The target was a DUF6968 family protein from Pseudomonadota. Its site combined one face of a helix, rich in aromatic and basic side chains, with neighbouring strands and loops.

Target sequence: MPSQIFAAERIWFAVAPDGTEHEVVVAIGPPTKAERGEWRSVASVGCLETATHSIAGIDSWQAIELAMRFSARRIGHFAEIGWRFYWERGGELATAQDLACVS

The starting binder was a nanobody: QVQLVESGGGSVQPGESLRLSCQASGRISDFHSVAWYRQAPGKQRELVARIFSDGFLEYGDSAWGRFTISRDNTRNTVYLQMTSLNVEDTAVYYCNGQLLVPPRSGRLEDYWGRGTQVTVSS

Folding the sequences together gives this model.
């Protein structure tokens, strides 16, 4: 069993600009209340970068909302530098809009 | 070659404010993100704040409610405004930048400044 607990995840097939193929797990962690009173949700874009991002919100709802918006923007950043994402190998193209409902 | 230069560090008393500046040898707007990290003696380097090219902000635990990161493209500078400083904020503060268009494989590359010392003591 993985050591991480996710509130949401999306698994995509990705092709780097150099043509290498990757499995990308885009994941949002459960919101937790931090010491200074804000709520935080961890956003991860899998193998695209090793760093994770702790996204702060005023409550648990906003922390999740902002983490999802962050993930969509981050996927868009990698798409701008040439990464392509697919729902599966040989399948339909996946984009940042598939992570953020408002666009 | 990409260079990031920090300034604005110094010694202050608890409760006081400081503003740190980070200036790039190229255009600050060429970076996908610019961030402030800090490292106190014996501790691991930690994120203080990050600003992305689209304006999204990420604040570390230590900065929430006290520190503000901002970007001024006209002055080619990213600032960290620190308020309500306390002794635990004593550290070397580093500017970090990630290029928007990496030079190889499509991976983002980190660039680091040499750091500026902030000392908070009564």
């Amino acid at each position: 069993m993985p050591s991480q607990i996710f509130a949401a995840e999306r698994i995509w097939f990705a092709v780097a600009p150099d043509g290498t193929e990757h499995e990308v797990v885009v994941a949002i962690g459960p919101p937790t209340k931090a010491e200074r009173g804000e709520w935080r949700s961890v956003a991860s874009v899998g193998c695209l970068e090793t760093a994770t991002h702790s996204i702060a919100g005023i409550d648990s709802w906003q922390a999740i909302e902002l983490a999802m918006r962050f993930s969509a923007r981050r996927i868009g950043h990698f798409a701008e530098i040439g990464w392509r994402f697919y729902w599966e190998r040989g399948g339909e193209l996946a984009t940042a809009q598939d992570l953020a409902c408002v666009s | 070659q990409v260079q990031l230069v920090e300034s604005g560090g110094g010694s202050v008393q608890p409760g006081e404010s400081l503003r740190l500046s980070c200036q790039a040898s190229g255009r600050i707007s060429d970076f996908h993100s610019v961030a402030w990290y800090r490292q106190a003696p014996g501790k691991q380097r930690e994120l203080v704040a990050r600003i992305f090219s689209d304006g999204f902000l990420e604040y570390g635990d230590s900065a929430w409610g006290r520190f503000t990161i901002s970007r001024d493209n006209t002055r080619n500078t990213v600032y960290l405004q620190m308020t309500s400083l306390n002794v635990e904020d004593t550290a070397v503060y580093y500017c970090n930048g990630q290029l928007l268009v990496p030079p190889r494989s499509g991976r983002l590359e980190d660039y680091w400044g040499r750091g500026t010392q902030v000392t908070v003591s009564s």

Every structure and every effect on binding described here was predicted by computation, and none was measured. Numbering is sequential along each chain and follows no antibody scheme.

In the starting model, the binder's CDR2 laid F52 and F56 against the helix around target F70, while binder E58 reached target H53 on a strand. Binder residues 59 to 61 and W64 met the target's R36, E38 and R40, and CDR3 reached target R74, F78 and W83. Each round edited the best design so far, called the template, and was judged against it.

Round 1 tried E58M in CDR2, where the glutamate lay against target H53 and hydrogen-bonded to it. The variant underperformed badly in silico. It could not be placed on the target with confidence, perhaps because methionine has similar reach but lacks the carboxylate that made the bond.

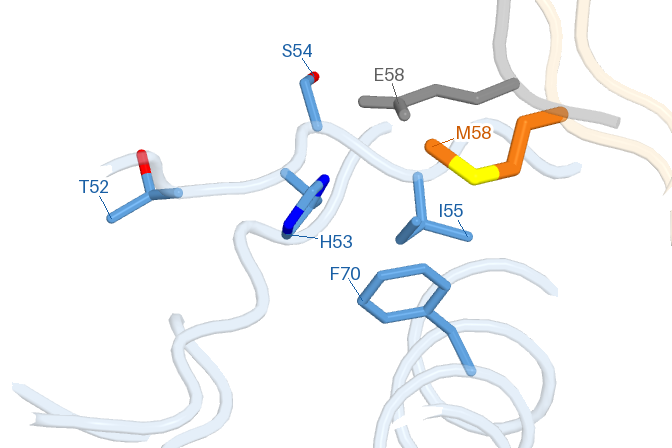
E58M beside target H53, I55 and F70, with the old side chain in gray, the new one in orange and target residues in blue. Only one of the repeated predictions is pictured each time, with dashes for its possible hydrogen bonds; the discussion ignores those that don't recur across predictions.

Round 2 made H32L+F52S. In CDR1, H32 had rested on target H77, while binder F52 covered target F70, R74 and H77. This was a far poorer predicted binder, with no reliable pose. Stripping both rings from the helix probably cost buried surface, though neither edit can be blamed alone.

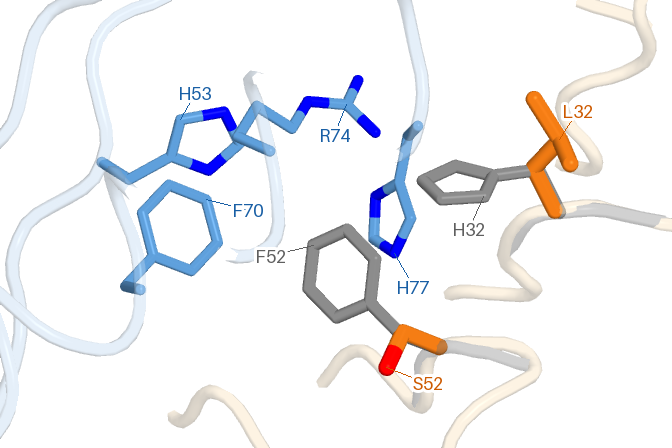
H32L+F52S laid onto the earlier design's pose, near target F70, R74 and H77.

Round 3, F52L+Y59D, changed the same helix-facing phenylalanine along with a CDR2 tyrosine whose backbone bonded to target R40. The pair outperformed the starting design in silico and became the template. L52 lay against target F70, R73 and H77, and D59 kept the backbone bond. Binder F56 now also reached target L66 and R69, and binder E58 reached target I55. A smaller hydrophobic residue may have let CDR2 settle closer, and an aspartate may suit the arginine nearby, but the two contributions were not separated.

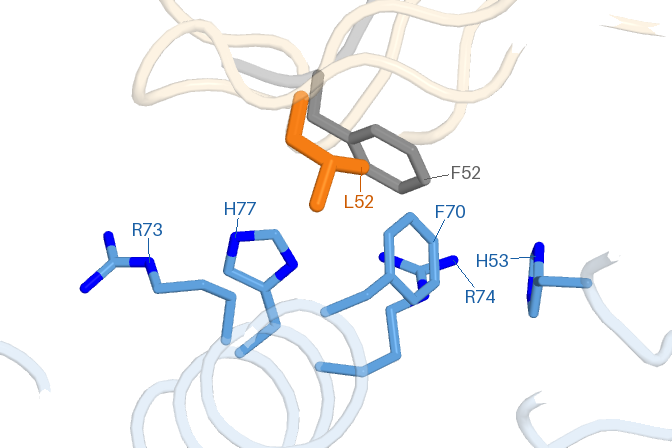
F52L among target F70, R73, R74 and H77.

Round 4 combined E58M+G106R. The glutamate touched target H53 and I55, and the CDR3 glycine made a backbone hydrogen bond to target W83. The result was a much poorer predicted binder. M58 contacted target H53, I55 and F70 without a hydrogen bond, while R106 kept the backbone bond, touched target D18 and bonded to target H22. Since E58M had been costly alone, these added contacts probably could not make up for the missing carboxylate.

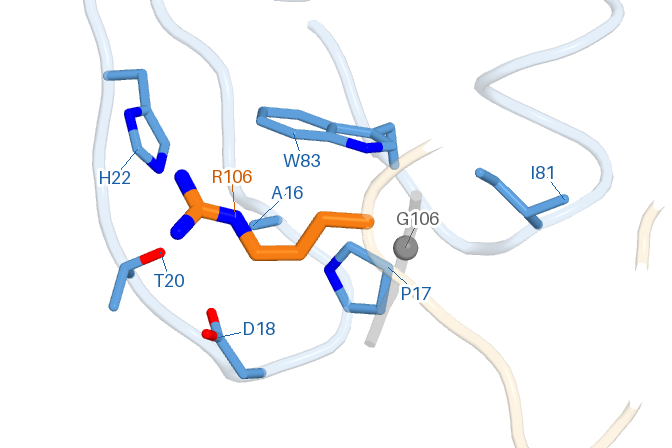
G106R with target D18, H22 and W83.

In round 5, R104Y replaced a CDR3 arginine that had no steady contact with the target. It underperformed the template by a wide margin in silico. The tyrosine only grazed target D18, and binder L52 lost touch with target H77. These small changes do not explain so large a drop.

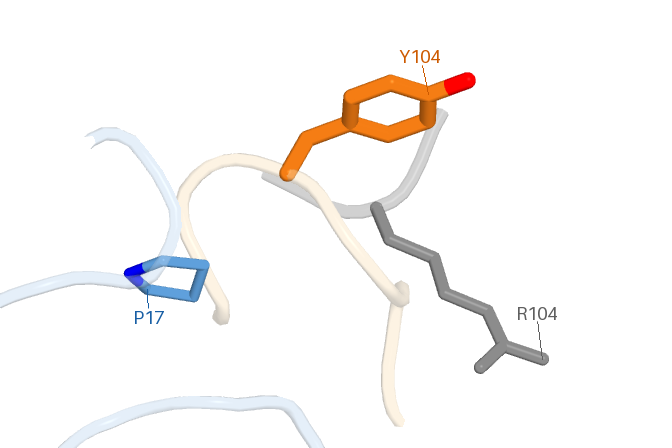
R104Y near target P17.

D59G, in round 6, removed the side chain from a CDR2 residue that held target R40 through its backbone. The design was a far poorer predicted binder and had no dependable pose. Glycine can form the same bond in principle, so its flexibility may have unsettled a stretch that both tyrosine and aspartate had supported.

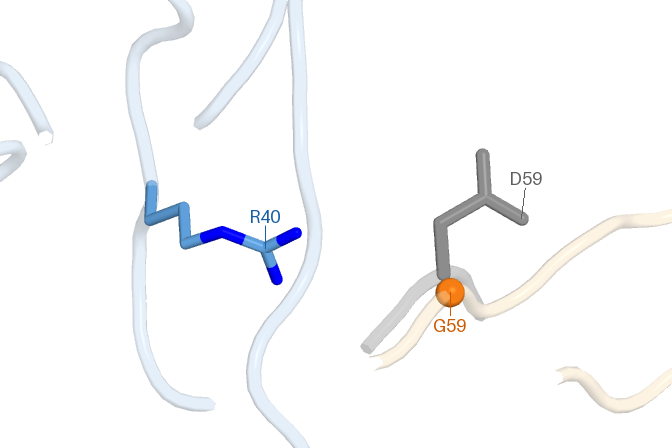
D59G beside target R40.

Round 7 made F56Y, adding a hydroxyl to the CDR2 ring that nestled among target L66, R69, F70 and R73. In silico it underperformed heavily, and no confident complex emerged. That patch, built from nonpolar side chains and probably the arginines' aliphatic stems, may offer a hydroxyl neither room nor a partner.

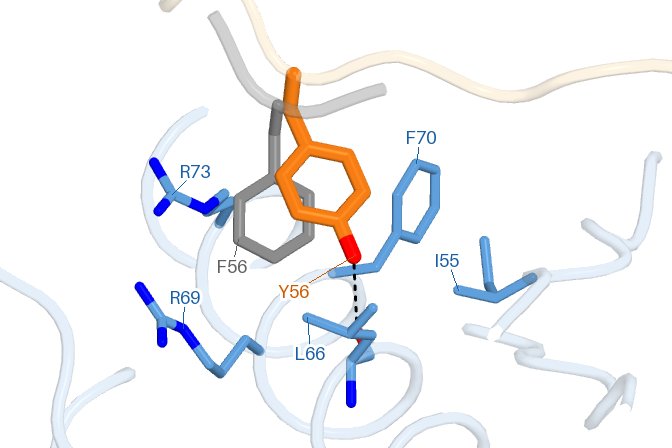
F56Y among target L66, R69, F70 and R73.

Round 8 tested D54Y+R107F. In CDR2, D54 lay against target R73 and formed a salt bridge with it, whereas R107 in CDR3 just brushed target I81. A much poorer predicted binder resulted, and its placement was uncertain. Loss of the salt bridge is a plausible cause, although D54Y was never tried alone.

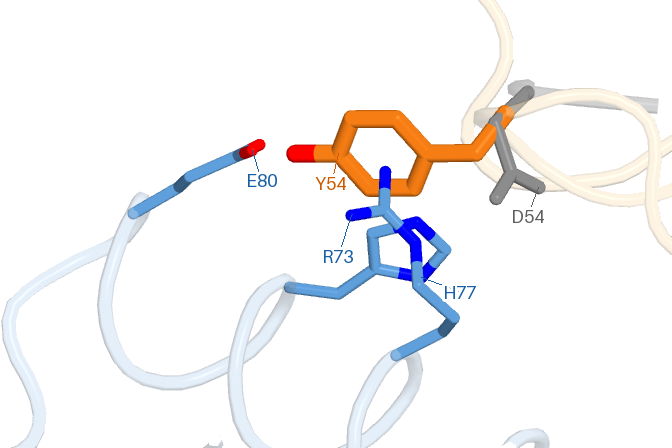
D54Y laid onto the earlier design's pose, with target R73, H77 and E80.

Round 9 altered adjacent CDR3 residues with S105V+G106A. The serine had no stable partner, and the glycine backbone bonded to target W83. The variant underperformed markedly in silico. V105 reached target P17, but A106 held no steady contact. The loop may need glycine's freedom to present its backbone, though arginine had kept that bond in round 4, so the valine could equally have shifted the loop.

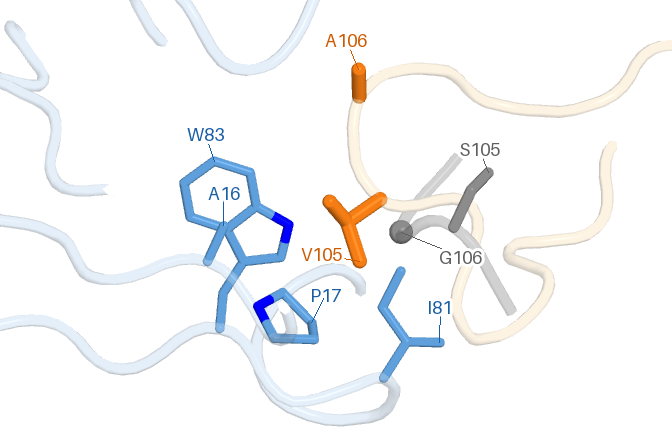
S105V+G106A, with the old binder laid onto the new pose, near target P17, I81 and W83.

L52Y, in round 10, put a ring back where the CDR2 leucine touched target F70, R73 and H77. It made a poorer predicted binder. Y52 kept target F70 and H77 but not R73. Binder D54 gained a hydrogen bond to target H77 but no longer lay against R73, binder D61 leaned onto target R40, and binder F56 lost target L66 and R69. F56 had also lacked those contacts with phenylalanine at 52, suggesting that a ring here holds it away from part of the helix.

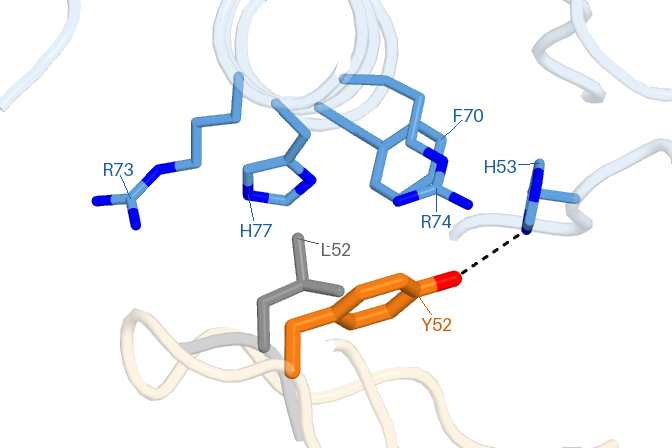
L52Y facing target F70, R73 and H77.

Round 11 made F56L+E58F in CDR2, replacing both the ring that sat on target L66, R69, F70 and R73 and the glutamate bonded to target H53. The design underperformed severely in silico, leaving no trustworthy pose. A smaller nonpolar surface at 56 and a lost polar bond at 58 could each have contributed.

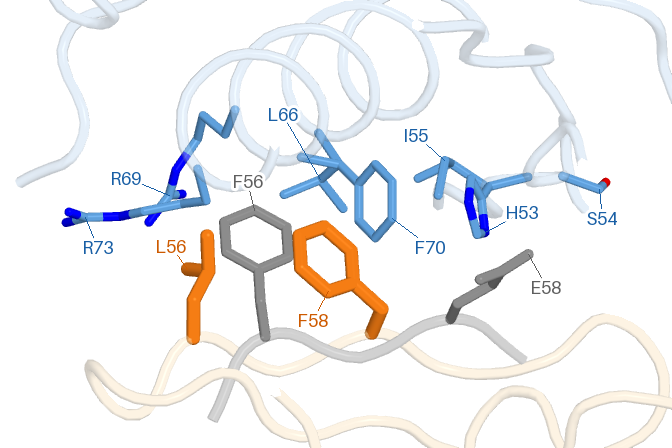
F56L+E58F with target H53, I55, L66, F70 and R73.

Round 12, F56H+G106L, changed that same helix-bound ring and the glycine bonded to target W83. This was a far poorer predicted binder that could not be positioned reliably. Histidine is smaller and more polar than phenylalanine and may suit the patch less well, but leucine might also have disturbed CDR3.

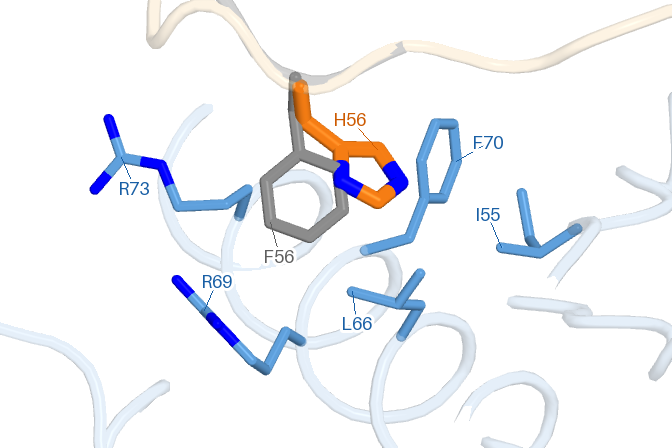
F56H laid onto the earlier design's pose, among target L66, R69, F70 and R73.

In round 13, E58A cut back the glutamate that bonded to target H53 and leaned on target I55. It underperformed greatly in silico. Alanine made only glancing contact with target S54 and I55, so the loss probably reflected both the missing hydrogen bond and reduced packing along the strand.

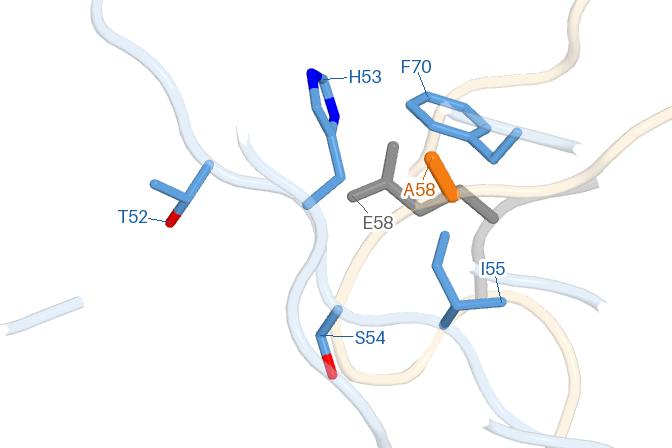
E58A beside target H53, S54 and I55.

In round 14, L100A cut back a CDR3 leucine that rested on target I81. The variant was a better predicted binder and became the template, now carrying F52L+Y59D+L100A. Alanine still touched target I81. Binder R104 gained a hydrogen bond to the backbone of target E80, and binder G106 formed a backbone-to-backbone bond with target I81. Removing bulk apparently let the loop close onto the end of the helix.

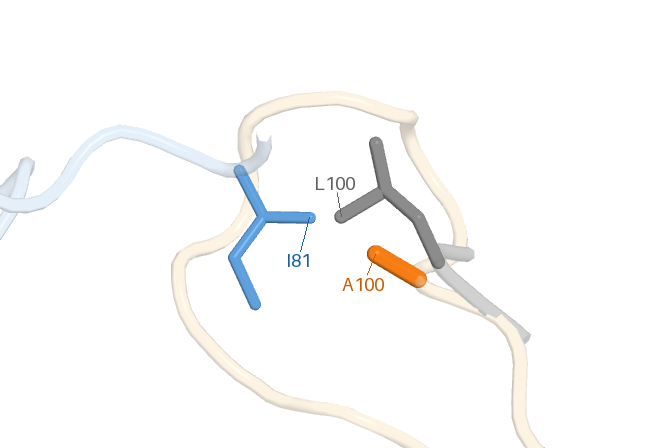
L100A next to target I81.

Round 15 tried S105W at a CDR3 serine that now lightly touched target P17 and I81. It underperformed the new template in silico. Tryptophan spread over target P17, I81 and G82, but binder R104 lost its bond to target E80. The extra surface may have come at the price of the loop's fit.

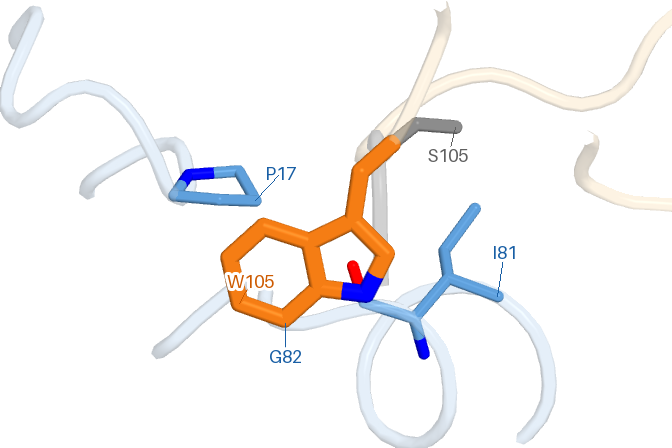
S105W with target P17, I81 and G82.

L108A, in round 16, shortened the CDR3 leucine lying across target F78 and I81. The outcome was a much poorer predicted binder without a credible pose. The leucine probably served as a hydrophobic anchor that a methyl group could not replace.

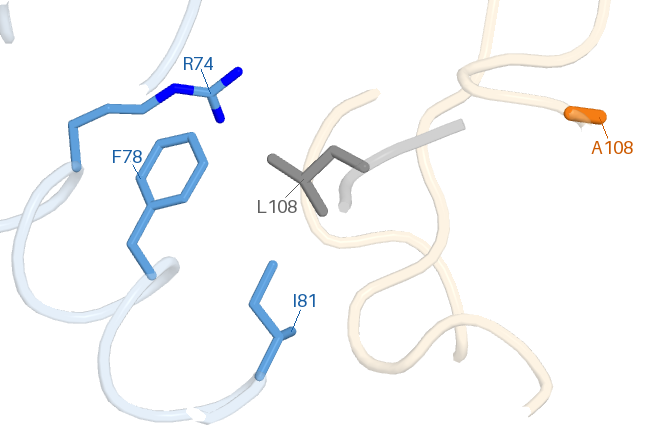
L108A laid onto the earlier design's pose, near target R74, F78 and I81.

Round 17 made E58D. In this template the glutamate lay against target H53 and I55 and hydrogen-bonded to both H53 and the backbone of target S54. The edit underperformed sharply in silico. Aspartate merely skimmed target H53, S54, I55 and F70 and formed neither bond. With the charge preserved, the likely problem was a side chain one methylene too short.

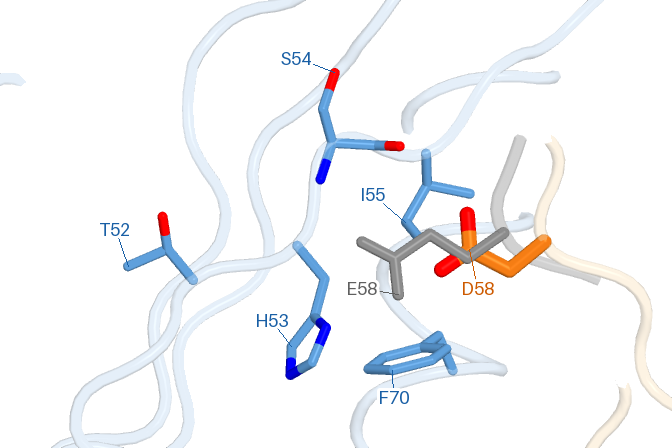
E58D beside target H53, S54, I55 and F70.

Round 18 put L108V at the leucine spanning target F78 and I81. Valine gave a poorer predicted binder, though the loss was smaller than with alanine. It held target F78 but lost I81, consistent with this position needing enough nonpolar length to cover both.

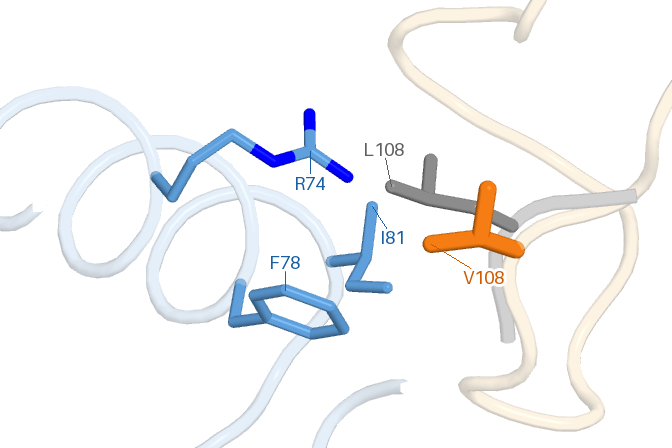
L108V near target R74, F78 and I81.

In round 19, R107L replaced the CDR3 arginine that brushed target I81. The variant performed about as well as the template in silico, and the edit was not kept. Leucine made the same faint contact, suggesting that this side chain contributed little to the interface.

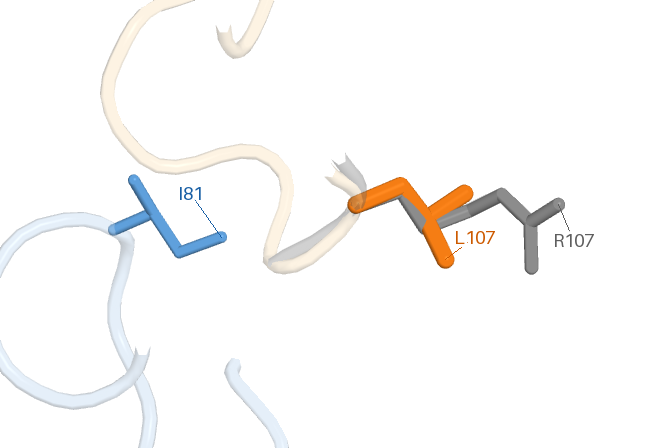
R107L next to target I81.

The best design overall was the template from round 14, F52L+Y59D+L100A. It was a far better predicted binder than the starting nanobody, and its interface was modelled with confidence.

Final sequence: QVQLVESGGGSVQPGESLRLSCQASGRISDFHSVAWYRQAPGKQRELVARILSDGFLEDGDSAWGRFTISRDNTRNTVYLQMTSLNVEDTAVYYCNGQLAVPPRSGRLEDYWGRGTQVTVSS

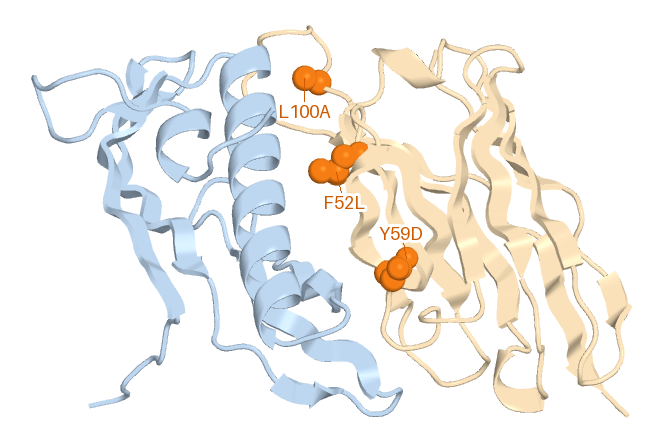
The final complex, with the target in pale blue, the binder in pale orange and the side chains of F52L+Y59D+L100A as orange spheres.

The predictions favored a binder whose CDR2 bridged the target's helix and strand. On the helix, that meant phenylalanine at binder position 56 against target L66, R69, F70 and R73, a moderately sized hydrophobic residue such as leucine at binder 52, and probably aspartate at binder 54 to pair with target R73. On the strand, it meant glutamate at binder 58, with both the length and the carboxylate to bond to target H53 and S54. Binder residues 59 to 61 held target R40 and R36 through backbone bonds, supported by a salt bridge from binder D61 to target R40.

In CDR3, the predictions favored leucine at 108 across target F78 and I81, a small residue at 100, and keeping R104 and G106 for hydrogen bonds to target E80, I81 and W83. Binder position 107 tolerated leucine. They disfavored glycine at 59, tyrosine at 52, polar rings at 56, shorter side chains at 58 or 108, and large aromatics at 104 or 105. Across these designs, added contact did not pay when an existing hydrogen bond was lost along with it.